The target is the Fe-S cluster assembly iron-binding protein IscA from Micromonosporaceae.

Target sequence: MSDSTRRRVTTALRSLGSTADGVADTLEAGGWRGLRHDAGACPVSLYLTAVVAGTRGAAVGSDQATVHPLDGPDAEVDLPLAVADFVVAFDRGAYPDLVVTDCDANGDPIDDGDR

Starting minibinder sequence: SFFFFLINSPSGYAYLLLSLSSAKEFLEKKEKKGEKLSKEEKELLKEGHIASNQLQIILQKYVNYGIPPTEEDKEIFKESYELAKKLYEHMKKQ

Predicted complex (target, then binder):
Amino acid sequence: MSDSTRRRVTTALRSLGSTADGVADTLEAGGWRGLRHDAGACPVSLYLTAVVAGTRGAAVGSDQATVHPLDGPDAEVDLPLAVADFVVAFDRGAYPDLVVTDCDANGDPIDDGDR
Amino acid sequence: SFFFFLINSPSGYAYLLLSLSSAKEFLEKKEKKGEKLSKEEKELLKEGHIASNQLQIILQKYVNYGIPPTEEDKEIFKESYELAKKLYEHMKKQ
Repeated sequence: MSDSTRRRVTTALRSLGSTADGVADTLEAGGWRGLRHDAGACPVSLYLTAVVAGTRGAAVGSDQATVHPLDGPDAEVDLPLAVADFVVAFDRGAYPDLVVTDCDANGDPIDDGDR
Repeated sequence: SFFFFLINSPSGYAYLLLSLSSAKEFLEKKEKKGEKLSKEEKELLKEGHIASNQLQIILQKYVNYGIPPTEEDKEIFKESYELAKKLYEHMKKQ
């Protein structure tokens, strides 16, 4: 149950890539964009919510991911090194193309419908 | 009202997502500093992250595919708005 969920989460994270840049490329190719400095809106957390079936949400910190299943206990896993490196770099602004483009950096909505 | 206008536009979801992100920031910083969160704070932050996930998914469907929010999605908006208010009020008491 929780071991199965942790294995699914770990497999999904390892599938992102073996380097921070590789992880970024995978997320960009898949269209996973997020907000910096927000564990619940990180591109990796959105990816997990999408690919790990039966989840309410996910949060990705600097060294761990937490997944919140619809049924059952929360699952926590350590981040693979490549993902952890990506998260730190993303929060520092290294991957601006992965930041949500429909909102400006100051928190004001940008025109979302005319893109 | 203005609230109902927001719930029916992509900009409203983006605005709430960003507001919720700001409202969570003090708890996230507390965790990063190694400070212990109370049981209430842990639950607020957990629910905040879930709400951020859900709002972003709704926003992306709306913006990227033109799929408007469902009635369930609008309930998520309302719940997320109330949660952001709770987080902000908790921050003000610190």

All structures here are computed rather than measured, so every effect on binding should be read as a prediction.

In the first trial, can you tell whether N53D improves or worsens predicted binding? N53, on the binder's helix 3, hydrogen-bonds to target T49 and the backbone of G40 and A58, and rests against G57.

It worsens it greatly, and the binder can no longer be placed reliably on the target. Aspartate is about the size of asparagine, but its charged side chain cannot donate a hydrogen bond, so it probably sits badly among backbone carbonyls. The starting design remains the current lead.

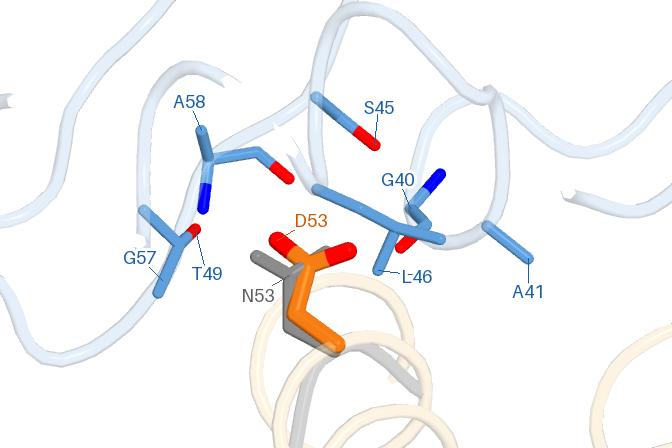
N53D is overlaid on the earlier pose near target G40, T49 and A58, with the old side chain gray, the new one orange and target residues blue. Each close-up shows one of several predicted models, with close polar atoms joined by dashes; some don't hold up in repeat predictions, and the text doesn't count them.

Does modelled binding rise when N53L puts leucine at the same site, among target G40, T49, G57 and A58?

No, it falls steeply, again with no dependable model of the complex. Leucine is uncharged, so the likely trouble is a branched, nonpolar side chain that takes up room and offers the target backbone no hydrogen bond.

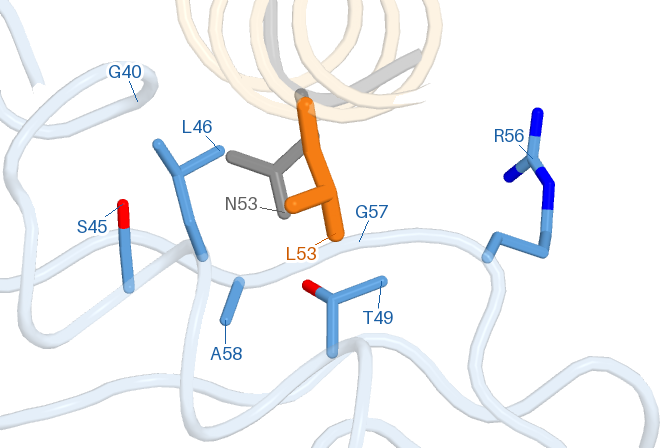
N53L is overlaid on the earlier pose among target G40, T49, G57 and A58.

Is K46A predicted to be a gain-of-affinity change? Binder K46, on helix 3, lies against target H68 and forms a salt bridge with D74.

No, predicted affinity is essentially unchanged. Alanine only grazes H68 and loses the salt bridge, while elsewhere binder S21 gains a hydrogen bond to target R115. The bridge may be worth little, as is common for charge pairs exposed to water.

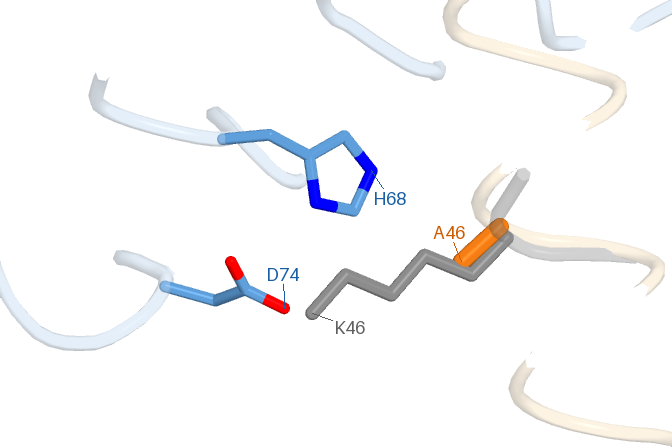
K46A is shown with target H68 and D74.

Imagine a binder that differs from the current lead only by S11Y, at a helix 2 position with no consistent target contact. How would its predicted affinity compare?

It is comparable. The tyrosine reaches target D104, and binder S21 again bonds to target R115. A ring laid against an aspartate probably buries too little nonpolar surface to matter.

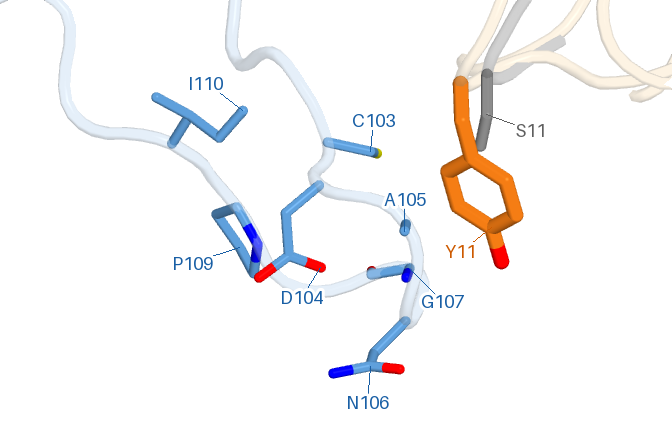
S11Y is shown beside target C103 through G107, P109 and I110.

Do L17T and N53Q together improve predicted binding? Binder L17, on helix 2, touches target L35, while binder N53 hydrogen-bonds to target G40, T49 and A58.

No, they make it much worse, and no trustworthy bound arrangement emerges. Glutamine may be too long for its site, and threonine may cover L35 less well than leucine. This trial cannot divide the blame between them.

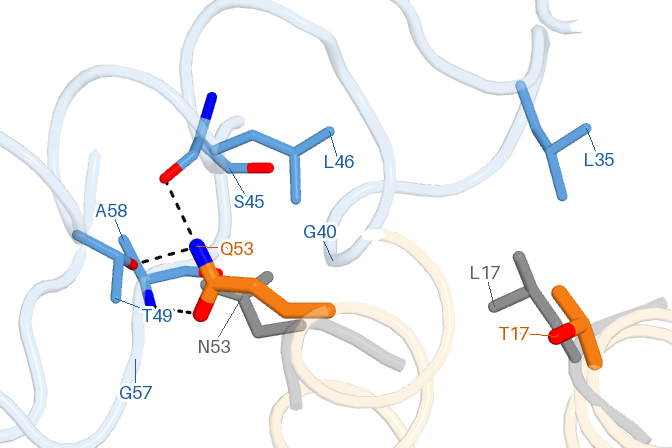
L17T and N53Q are shown with target L35, G40, T49 and A58.

Binder Q54, on helix 3, hydrogen-bonds to the backbone of target R56. Can you tell whether Q54E helps or harms modelled binding?

It harms it severely, leaving the binder's placement uncertain. Glutamate near an arginine sounds attractive, but the original bond is to that arginine's backbone. If the glutamine amide donates to the carbonyl there, a carboxylate would replace the bond with repulsion.

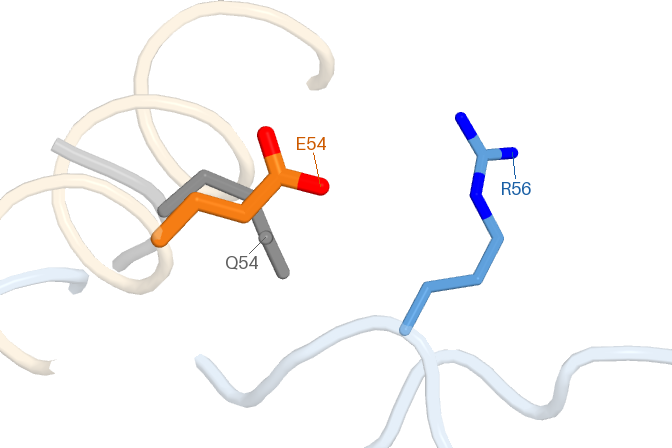
Q54E is shown next to target R56.

Can you determine whether predicted binding rises after N53S? The binder's asparagine bonds to target G40, T49 and A58 and lies against G57.

Yes, it rises greatly, and this variant becomes the current lead. Serine still bonds to the backbone of G40 and A58 and fits against T49 and G57, though the bond to T49 and the backbone-to-backbone bond with G40 are gone. Along the helix, binder S52 now touches target A41, binder Q60 moves its bond from the backbone of target R33 to that of G30, and binder N64 bonds to the backbone of target G31. A smaller hydrogen-bond donor probably lets helix 3 settle better against this glycine-rich surface.

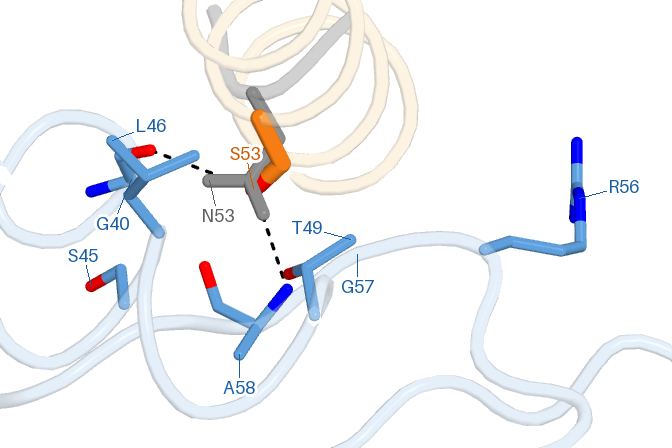
N53S is shown among target G40, T49, G57 and A58.

With N53S carried forward, is K46R expected to gain affinity? The binder's lysine still touches target H68 and pairs with D74.

No, expected affinity stays level, and the lysine is kept. Arginine preserves both contacts but brings its positive charge near target R56. Since alanine is also neutral here, the position appears tolerant.

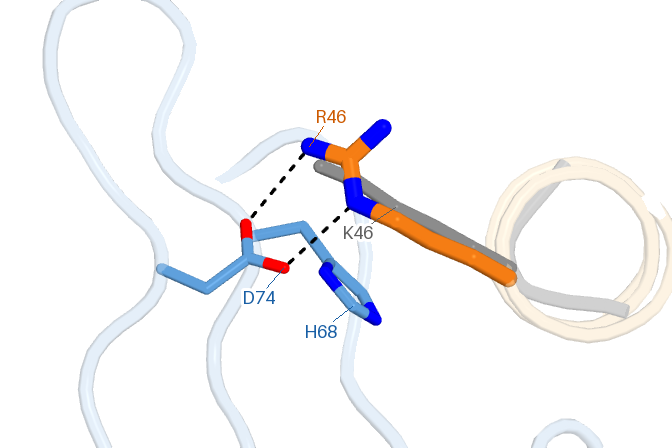
K46R is shown with target H68 and D74.

Suppose the current lead is altered only by S53T, where the binder's serine bonds to the backbone of target G40 and A58 and touches T49 and G57. How would computed affinity compare?

It is far lower. Threonine retains those contacts and even restores the backbone-to-backbone bond with G40, but binder Q60 and N64 lose their bonds to target G30 and G31. The extra methyl group may crowd a tight site and displace the later turns of the helix, which would fit the poorer results for every larger residue tried here.

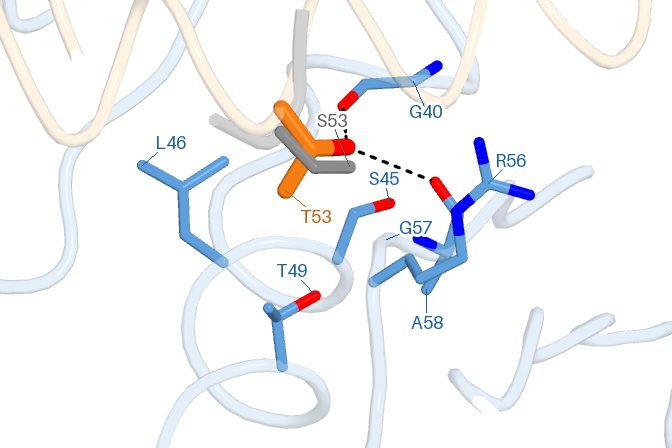
S53T is shown among target G40, T49, G57 and A58.

Does S11Q improve modelled binding? In the current lead, binder S11 lies against target C103 and D104.

No, it is roughly neutral. Glutamine keeps the contact with D104 and gives up the one with C103. As with tyrosine, a longer side chain seems to find little to gain here, and serine stays.

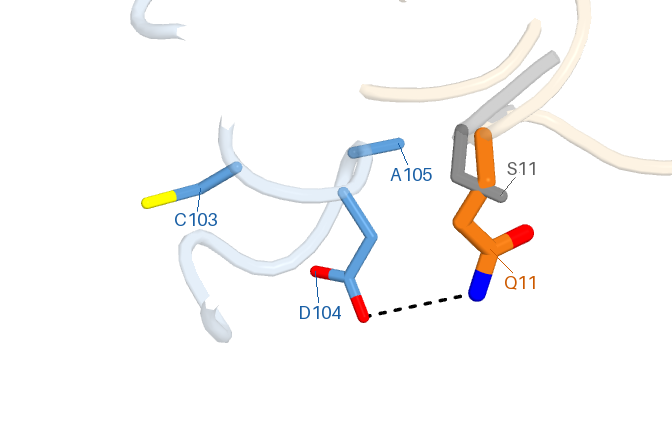
S11Q is shown beside target C103, D104 and A105.

Binder S21, on helix 2, hydrogen-bonds to target D38. Can you tell whether S21K strengthens or weakens predicted binding?

It weakens it. Lysine stretches along target L35, H37 and D38 and bonds to the backbone of R36, while binder S53 gains a backbone-to-backbone bond with target G40. The hydrogen bond to D38 is lost with no salt bridge in its place. That may contribute, but the contacts do not clearly explain the decline.

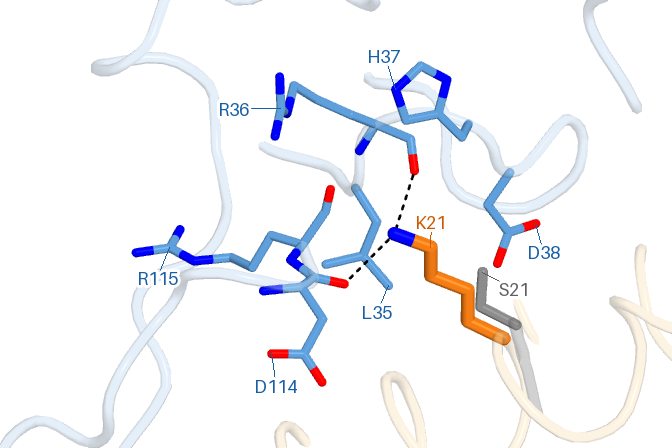
S21K is shown with target L35, R36, H37 and D38.

Does computed binding rise after A14Y? Binder A14, on helix 2, only brushes target V100 and C103.

Yes, it rises, and A14Y joins N53S in the current lead. The tyrosine lies across target V100, T101 and D102. Binder P10 also meets target C103, binder S11 bonds to target D102 and binder I57 touches target A50, although binder Q60 loses its bond to target G30. The ring probably fills space that alanine leaves empty, giving helix 2 a broader hold on this loop.

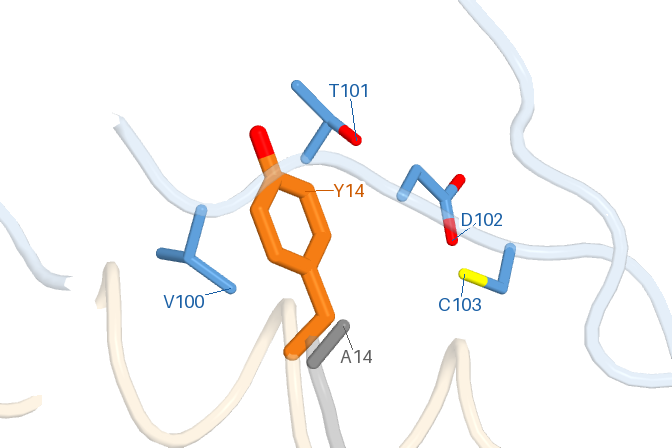
A14Y is shown against target V100, T101, D102 and C103.

Is Q56V a gain-of-affinity change in the predictions? Binder Q56, on helix 3, hydrogen-bonds to the backbone of target R33 and A41 and sits against A41 and L46.

No, it reduces predicted affinity. Valine still touches A41 and L46 but makes neither bond. Binder L59 and Q60 pick up target V100, and binder S53 adds its backbone bond to target G40, while binder P10 and S11 lose contacts with target C103 and binder I57 leaves target A50. Valine may be a poor trade because it keeps bulk beside the target backbone while leaving its polar groups unpaired.

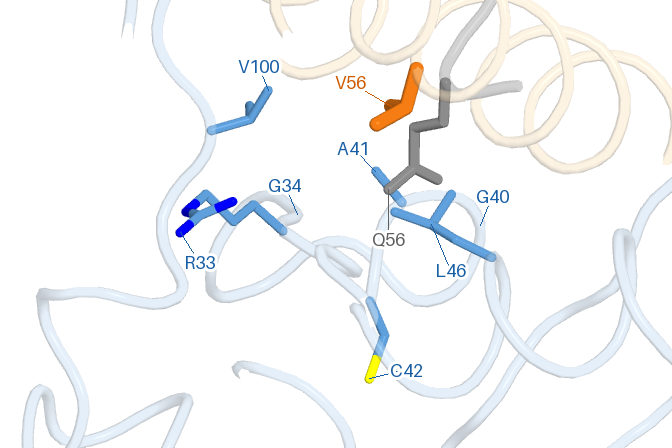
Q56V is shown with target R33, A41, L46 and V100.

Picture the current lead with only K24R added, where the lysine on helix 2 forms a salt bridge with target D38. How would predicted affinity compare?

It is lower, even though arginine keeps the bridge. Binder E28 loses its bond to the backbone of target A39, and binder H49 loses both its contact with A39 and its bond to the backbone of target G40. The broader guanidinium group seems to disturb its neighbors' fit on this loop.

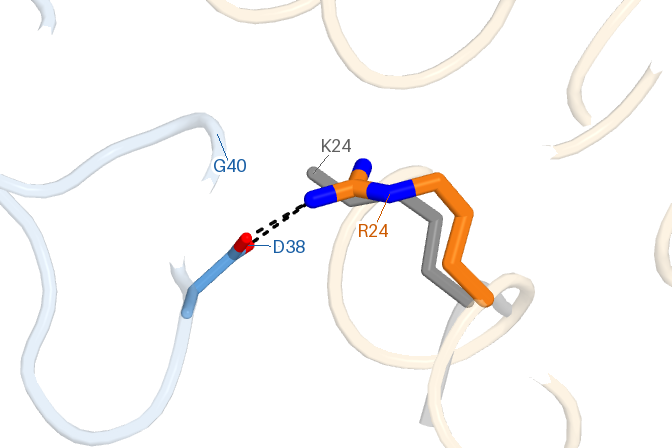
K24R is shown with target D38 and G40.

Do H49D and I50E, both on helix 3, together improve modelled binding? Binder H49 touches target A39, G40 and A59 and bonds to the G40 backbone, while binder I50 rests on target R56 and H68.

No, they make it far worse, and the model yields no convincing complex. Putting carboxylates in place of closely packed side chains probably loses surface contact and forces charges out of water, whatever attraction R56 offers. The effect of either change alone is unknown.

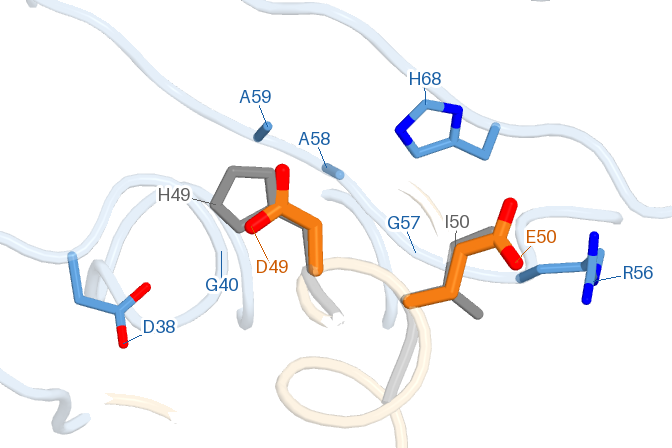
H49D and I50E are overlaid on the earlier pose near target G40, R56, A59 and H68.

Can you tell whether Q56G with Q60R improves or worsens predicted binding? On helix 3, binder Q56 bonds to the backbone of target R33 and A41, and both glutamines touch target L46.

The pair improves it and enters the current lead alongside A14Y and N53S. Glycine gives up the bonds and scarcely reaches L46, while arginine bonds to the backbone of target G30 and lies against W32. Binder I50 also gains target G57, and binder S53 forms its backbone bond with target G40. Arginine's reach and its liking for aromatic rings may supply the gain, and glycine may allow a close approach that valine does not. Neither change is tested alone, so the credit belongs to the pair.

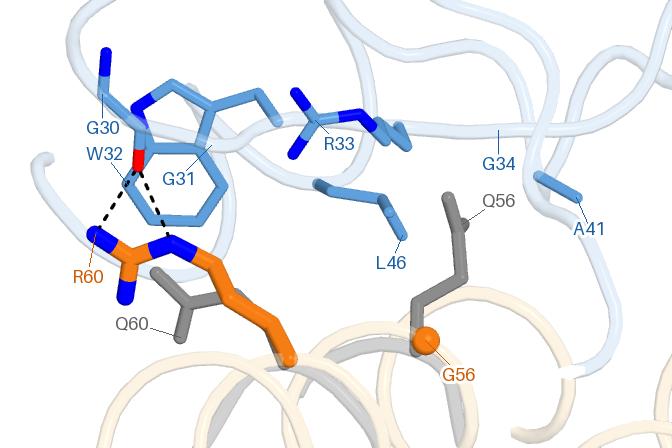
Q56G and Q60R are shown with target G30, W32, R33, A41 and L46.

Binder E47, on helix 3, forms a salt bridge with target R56. Can you determine whether computed binding rises after E47D?

It stays flat, and glutamate is retained. The shorter aspartate makes no lasting target contact, which suggests that this salt bridge, like that of neighboring binder K46, contributes little.

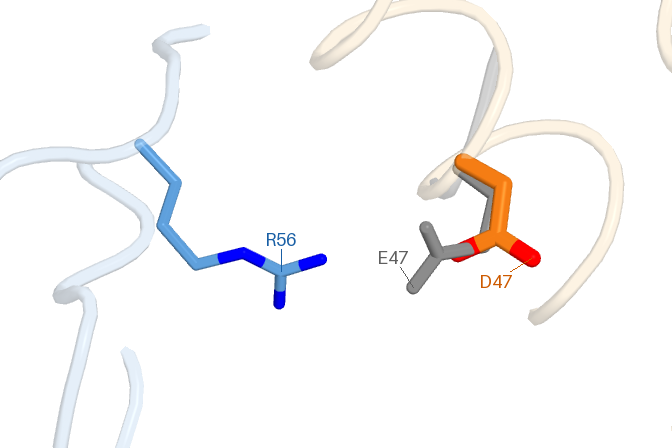
E47D is shown with target R56.

Is P10T predicted to raise affinity? Binder P10, on helix 2, makes only glancing contact with target C103 in the current lead.

No, predicted affinity is about the same, so proline stays. Threonine bonds to the C103 backbone and touches target D104 and A105. Binder Y62 also reaches A105, and binder V63 forms a backbone-to-backbone bond with target G107. The contacts do not explain why these additions bring no benefit.

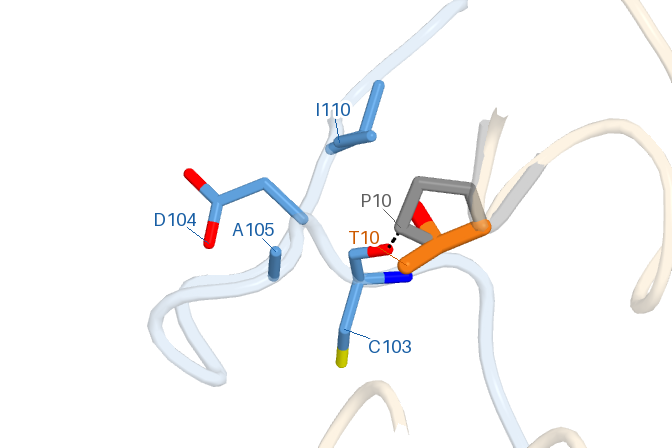
P10T is shown beside target C103, D104, A105 and I110.

Imagine S21K made in the current lead, which now carries A14Y, Q56G and Q60R as well as N53S. Binder S21 still hydrogen-bonds to target D38. How would predicted affinity compare?

It is roughly unchanged, and serine is kept. Lysine again lies along target L35, H37 and D38 and bonds to the backbone of R36. The same contacts accompany a loss in the earlier trial, so the cost seems to depend on the rest of the interface. In neither setting does lysine help.

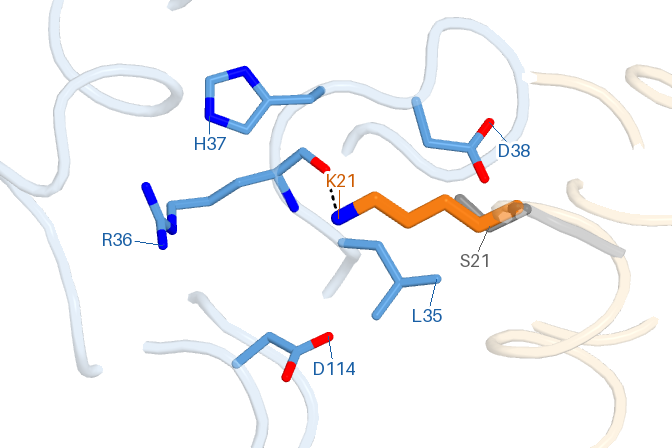
S21K is shown with target L35, R36, H37, D38 and D114.

The best design overall carries A14Y, N53S, Q56G and Q60R. It is predicted to bind far better than the start, and its interface is modelled with confidence.

Final sequence: SFFFFLINSPSGYYYLLLSLSSAKEFLEKKEKKGEKLSKEEKELLKEGHIASSQLGIILRKYVNYGIPPTEEDKEIFKESYELAKKLYEHMKKQ

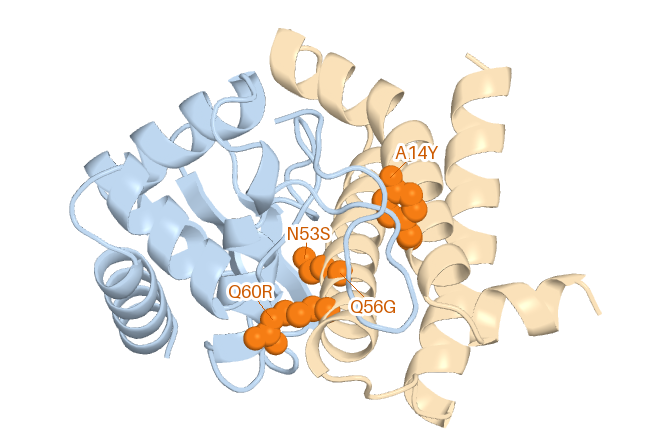
The whole final complex is shown with the target pale blue, the binder pale orange and the side chains that differ from the start as orange spheres.

The predictions favor a binder whose helix 3 fits closely against the target and hydrogen-bonds to its backbone. Binder position 53, facing target G40 and A58, does best with serine, a small, uncharged donor. Around it, the favored binder keeps Q54 as a neutral amide for the backbone of target R56, and H49 and I50 to cover target A39, G40 and the nearby strands. Farther along, glycine at 56 combined with arginine at 60 is preferred, with the arginine reaching target G30 and W32.

On helix 2, the predictions favor tyrosine at 14 against target V100 through D102, and lysine over arginine at 24 for target D38. The best design also retains S21 for D38 and leucines at 17 and 18 over target L35, though neither leucine is tested alone. Binder positions 10, 11, 46 and 47 tolerate the changes tried without gaining from them.

The predictions argue against charge, bulk or branching at binder position 53, glutamate at 54, paired acids at 49 and 50, and valine at 56. For this target, a close fit to the backbone appears to matter more to modelled affinity than extra contacts or salt bridges at the edge of the interface.